Our target is a ricin B lectin domain-containing protein from Blattodea.

Target sequence: MAFYIQSVDNGLYLDVRGENEAAGIDVIVYDFHGKKNQQWRYNNGMIFSKLNNLVIDVDSDNRIVMVEPSETSKQKWYFDDDFTIRNEDGLVLDVQKGSKKAGTQVIAFKKHGEPNQKFRIVPINKVK

Starting nanobody, numbered sequentially along the chain: QVQLQESGGGLVQAGGSLRLSCTTSGFIGFNDYISWFRQAPGEEREFVGAITWSGGYTDYADSVKGRFTISRDNAKNTFYLQMNSLKTEDTAVYYCARFWITRATGFTEVWGQGTQVTVSS

Predicted complex (target, then binder):
Amino acid sequence: MAFYIQSVDNGLYLDVRGENEAAGIDVIVYDFHGKKNQQWRYNNGMIFSKLNNLVIDVDSDNRIVMVEPSETSKQKWYFDDDFTIRNEDGLVLDVQKGSKKAGTQVIAFKKHGEPNQKFRIVPINKVK
Amino acid sequence: QVQLQESGGGLVQAGGSLRLSCTTSGFIGFNDYISWFRQAPGEEREFVGAITWSGGYTDYADSVKGRFTISRDNAKNTFYLQMNSLKTEDTAVYYCARFWITRATGFTEVWGQGTQVTVSS
């Protein structure tokens, strides 16, 4: 079942930049539009984009990027009770520098618990 | 199966208060939330607020911050939405919903049937 991931701090949505299907493309926060590049699935600890079958990973610069699933510690994520999303290396999703601007980079960062590290899950298209 | 049942809706005058209840199945043992949504006629469902199952964290839509409060009574598996300083634009069907994510089942959602809140001027 698919869902959206929304930043608690700025209300923007986790988004694969430019609907780009290529491996290595970065993940940003952006204004809601509901297309497949803002839709996610969670399976076996990995967060899959509905745009393609790539998963959320962390590159060597700590940017959140889309790559082929390989079940590494950088691709396995937990949704914790404090609204943080934490990988097996202990880093959390973080809206870079706490920016509220659409298009802002999402990074993996040391947990500090400020609002720019908090995300809520939003269900897609509910039947009443 | 997890079930949700809302109650406490009704007619209230603007400026008044109302408390909604959501009774649900017991502990699932996974990180999950109880959320409130509302839907006015002809509109999409709107997030109102959420509380983690543990009760350690709450979040509210800007439109209700300071007026609405979510709380829990773990002994009864019941969650409450306390609505104060009600406005006519708060008129809607209010739904409780429960969301959880596990590695085994992925994302799961369950919705209540809804309870009508009508705020008259």

All structures and binding effects here are computed, and none has been tested experimentally.

## Mutant 1: G106R

Here G106R sharply lowers predicted binding relative to the starting design, our template until a mutant beats it. This CDR3 glycine only grazes target Y42, and with arginine there the nanobody cannot be placed reliably. Perhaps the site has no room for a long side chain.

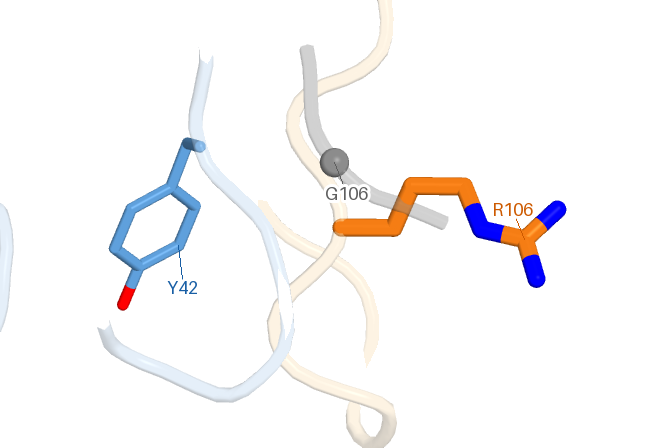
G106R near target Y42, with the old side chain gray, the new one orange and target residues blue. These views use one predicted model apiece and draw its polar contacts as dashes; a bond that most other predictions lack is treated as absent in the text.

## Mutant 2: G106E

With G106E, the modeled interface is likely worse than the template's. The light touch on target Y42 again gives way to an uncertain pose. Since both charges fare badly, glycine's small size or backbone freedom may be what matters.

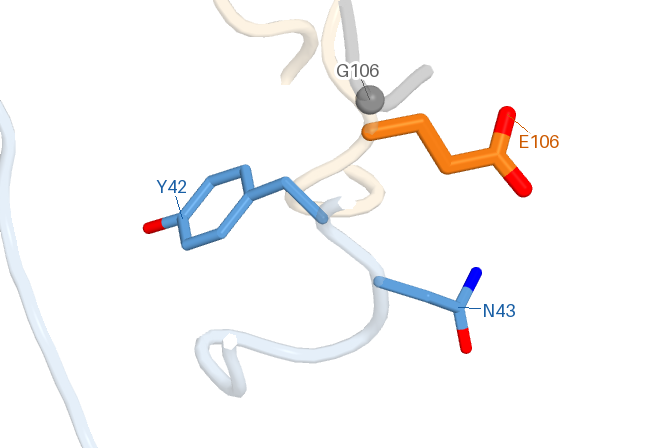
G106E beside target Y42 and N43.

## Mutant 3: R103W

For R103W, the computed verdict is essentially neutral. The CDR3 arginine hydrogen-bonds to target Y78 and pairs with E88, but sits near the positive K76. Tryptophan trades those interactions for hydrogen bonds to target Y42 and N44 and packing against K76. The exchange seems even, and arginine stays.

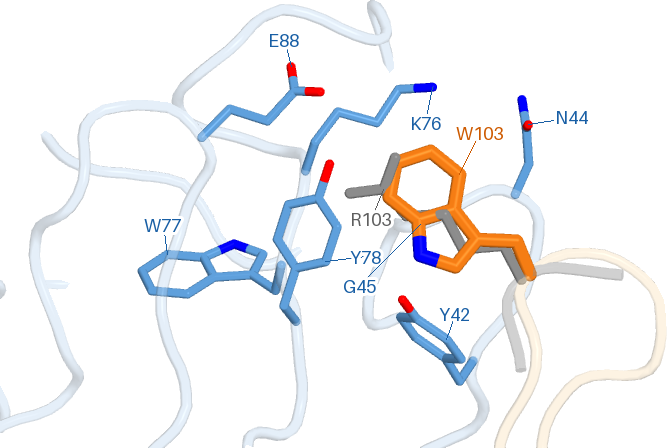
R103W among target Y42, N44, K76, Y78 and E88.

## Mutant 4: D59W

Computed against the template, D59W comes out about flat for binding. The CDR2 aspartate touches target V8 and F83 and forms a salt bridge with R120. Tryptophan simply lies against R120, which may offset the losses. We keep aspartate.

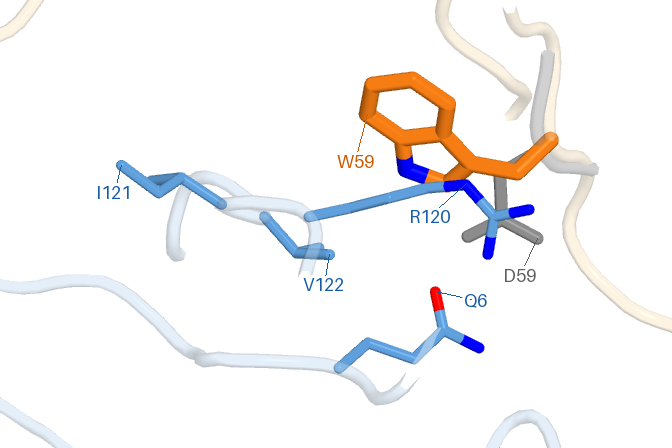
D59W near target Q6, R120, I121 and V122, with the old binder laid onto the new pose.

## Mutant 5: Y33F

The Y33F mutant is expected to bind on par with the template. Either CDR1 ring rests on target F83, suggesting that the hydroxyl adds little. The template is unchanged.

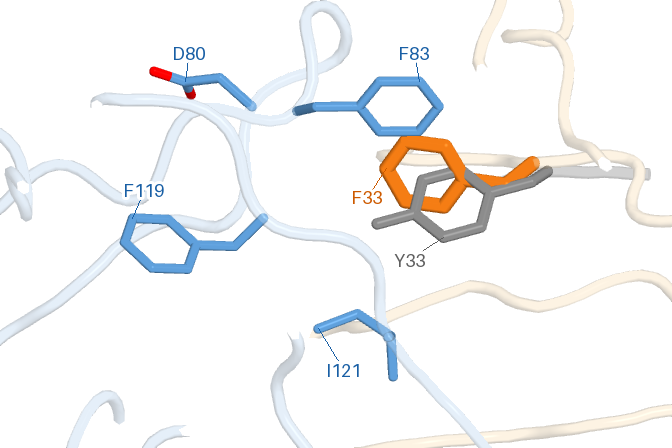
Y33F with target D80, F83, F119 and I121.

## Mutant 6: I101F

Next is I101F, and predicted binding improves. The CDR3 isoleucine meets target Y42, F79 and I121; phenylalanine keeps these partners and also reaches F3. The larger ring probably fills this hydrophobic, largely aromatic patch better. This becomes the template.

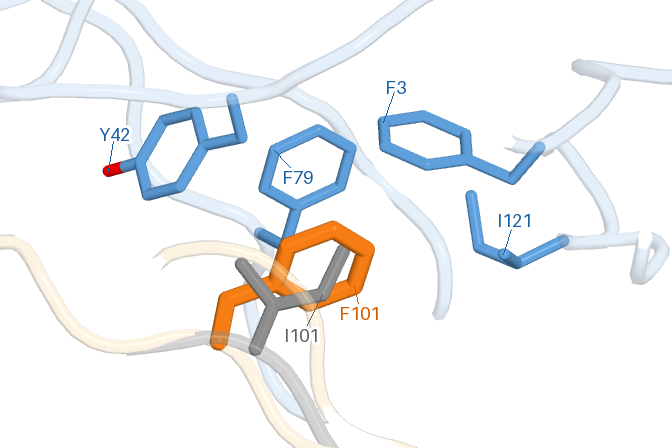
I101F among target F3, Y42, F79 and I121.

## Mutant 7: T52S

Here T52S raises predicted binding, and we carry it forward. The CDR2 threonine touches target D81 and F83 and hydrogen-bonds to the D81 backbone. Serine, a methyl group smaller, retains only the packing against D81, so the contacts do not explain the gain.

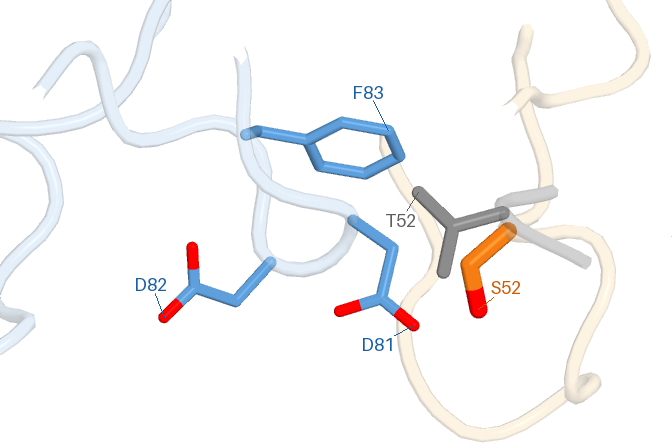
T52S beside target D81, D82 and F83.

## Mutant 8: Y57F

The modeled interface for Y57F is likely poorer than the template's. Both CDR2 rings lie against target D82 and F83. Elsewhere, binder S54 gains a hydrogen bond to target D81, while binder D59 loses its packing against target R120. The hydroxyl may help indirectly, and tyrosine stays.

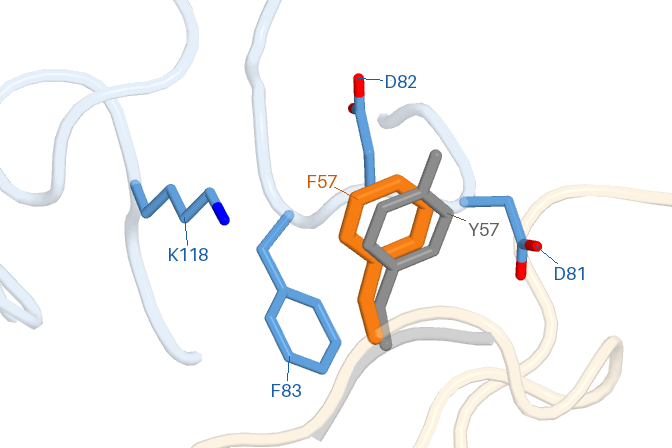
Y57F with target D81, D82, F83 and K118.

## Mutant 9: G106W

For G106W, the computed verdict is strongly detrimental. Where glycine brushed target Y42, tryptophan leaves no dependable binding pose. A neutral residue now fares like the charged ones, supporting the idea that CDR3 needs space or flexibility here.

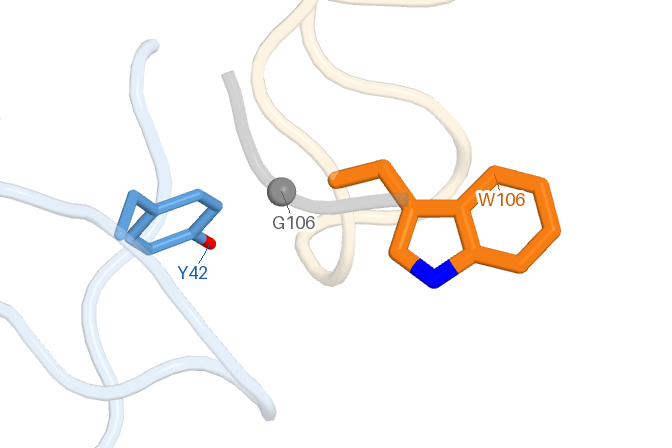
G106W next to target Y42.

## Mutant 10: I51W+T58I+F101V

Computed against the template, I51W+T58I+F101V is strongly negative for binding. Both CDR2 positions lose their faint contact with target F83, and valine in CDR3 falls short of target F3. The pose shifts, and binder Y33 leaves target F83. An underfilled aromatic patch may contribute, but we cannot separate the mutations.

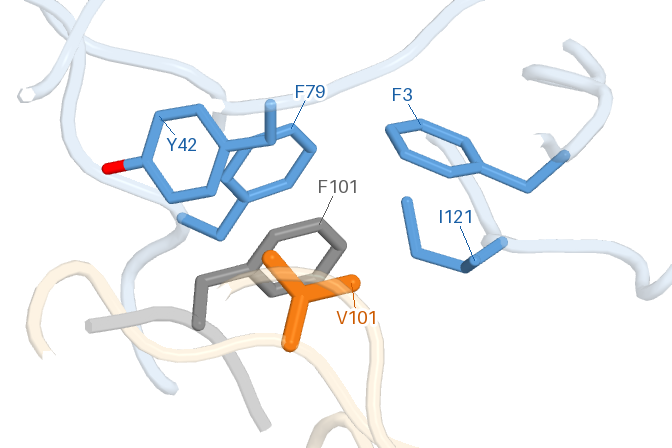
F101V among target F3, Y42, F79 and I121.

## Mutant 11: Y33R+F99L+T102S

The Y33R+F99L+T102S mutant is expected to bind more strongly than the template, and replaces it. In CDR1, arginine keeps tyrosine's contacts with target F83 and I121 and adds a hydrogen bond to the F119 backbone, as suits a long chain with a polar tip. In CDR3, leucine retains target P123 and adds I121, while serine, like threonine, only skims target Y42. The credit belongs to the combination.

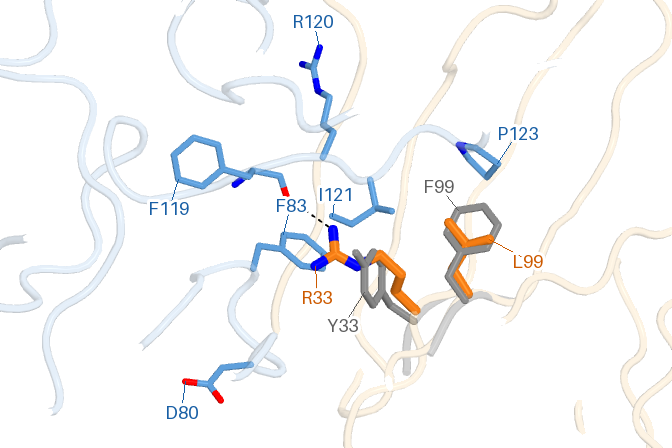
Y33R and F99L with target F83, F119, I121 and P123.

## Mutant 12: R33D

With R33D, predicted binding deteriorates. Aspartate gives up the packing against target F83 and I121 and the bond to F119, and puts a negative charge near D81. Shorter reach and repulsion probably both hurt, and we keep arginine.

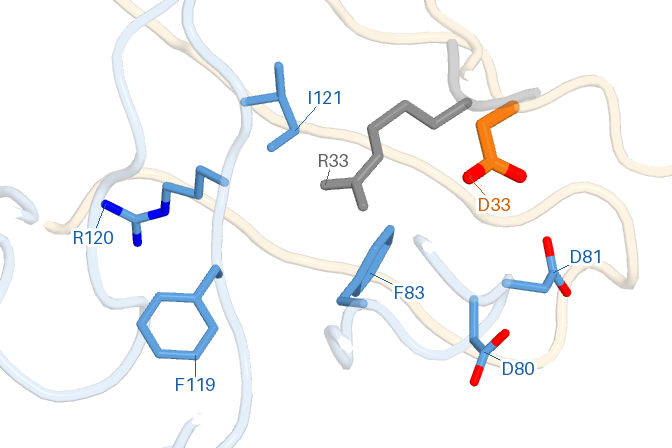
R33D near target D81, F83, F119 and I121.

## Mutant 13: S54Y

Here S54Y keeps predicted binding roughly steady. The CDR2 serine hydrogen-bonds to target D81, whereas tyrosine hardly meets it. That bond appears dispensable, though serine remains in the template.

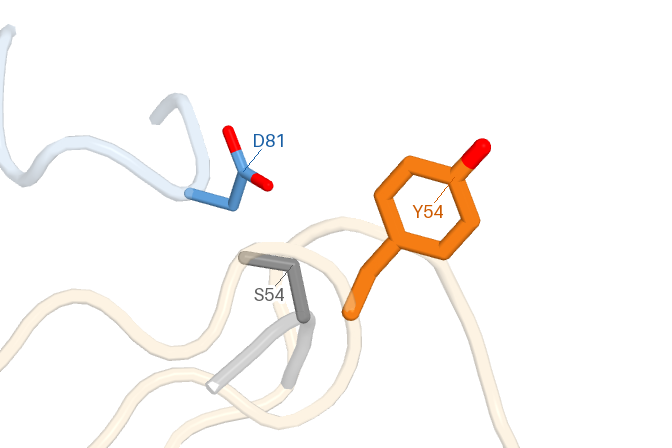
S54Y beside target D81.

## Mutant 14: R103E

The modeled interface for R103E is likely about equal to the template's. Glutamate loses the hydrogen bond to target Y78 but keeps the backbone bond to N44, and its salt bridge goes to K76 instead of E88. With both charges nearby, this site seems to accept either sign. Arginine stays.

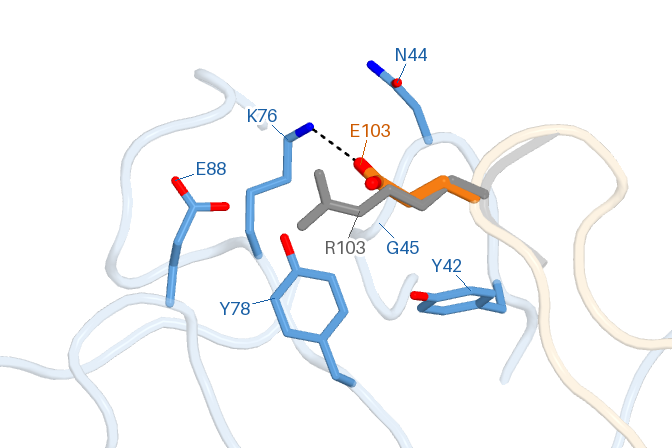
R103E among target N44, K76, Y78 and E88.

## Mutant 15: S52T

For S52T, the computed verdict is detrimental. Both residues touch target D81 and F83; binder A50 picks up F83, while binder Y57 loses D81. These contacts offer no clear cause, but the preference for serine holds in a second background.

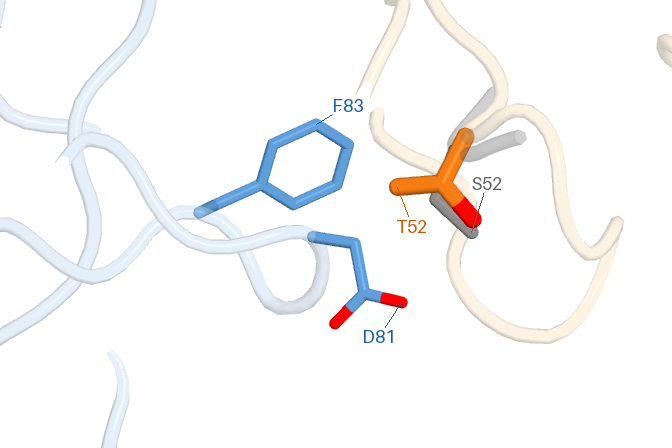
S52T with target D81 and F83.

## Mutant 16: F30Y+R33Y+F101I

Computed against the template, F30Y+R33Y+F101I is strongly negative for binding. In CDR1, Y30 loses a glancing contact with target D81, and Y33 lets go of target I121 and bonds to the backbone of D80 instead of F119. In CDR3, I101 no longer reaches target F3. That fits the earlier preference for phenylalanine, although any of these mutations may contribute.

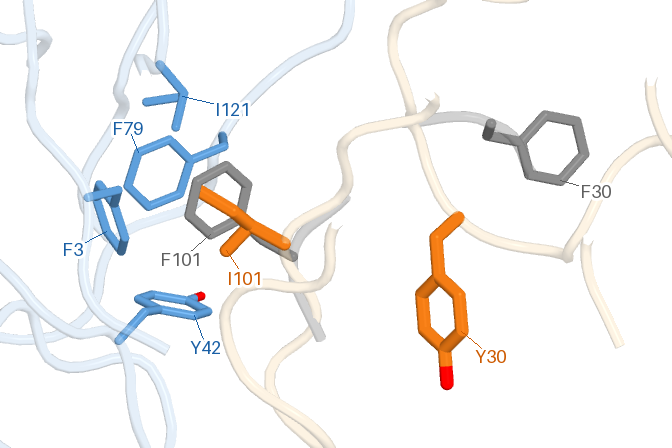
F101I and F30Y with target F3, Y42, F79 and I121.

## What this target wants

The best design is mutant 11, which carries Y33R+T52S+F99L+I101F+T102S relative to the start. It is predicted to bind far better than the start, with a confidently modeled interface.

Final sequence: QVQLQESGGGLVQAGGSLRLSCTTSGFIGFNDRISWFRQAPGEEREFVGAISWSGGYTDYADSVKGRFTISRDNAKNTFYLQMNSLKTEDTAVYYCARLWFSRATGFTEVWGQGTQVTVSS

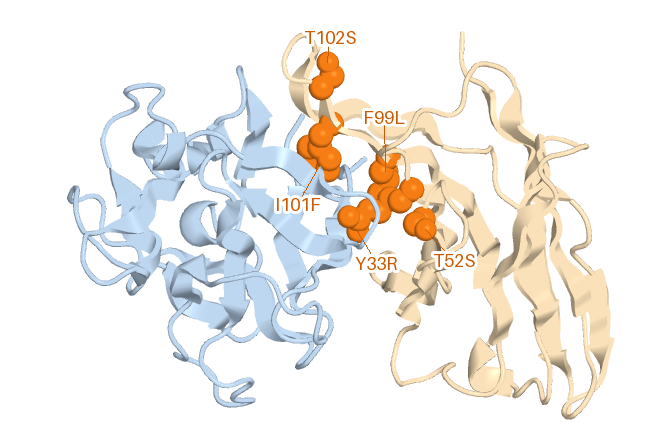
The whole final complex, with the target pale blue, the binder pale orange and side chains that differ from the start as orange spheres.

The predictions favor hydrophobic coverage of the target's strands. Binder position 101 does best with phenylalanine, spanning target F3, Y42, F79 and I121. Alongside it, binder L99 and F107 cover target I121 and P123, with framework F37 and W111 also meeting P123.

Around target F83 and its neighboring acidic loop, the models prefer a small serine at binder position 52 and tyrosine over phenylalanine at 57. Position 33 suits a side chain long enough to pack, with arginine also bonding to the target backbone. Binder positions 54, 59 and 103 make polar contacts but tolerate the replacements tried.

Finally, the predictions argue against aspartate at binder position 33, smaller branched residues at 101 and threonine at 52. They favor leaving G106 alone, however little it touches the target.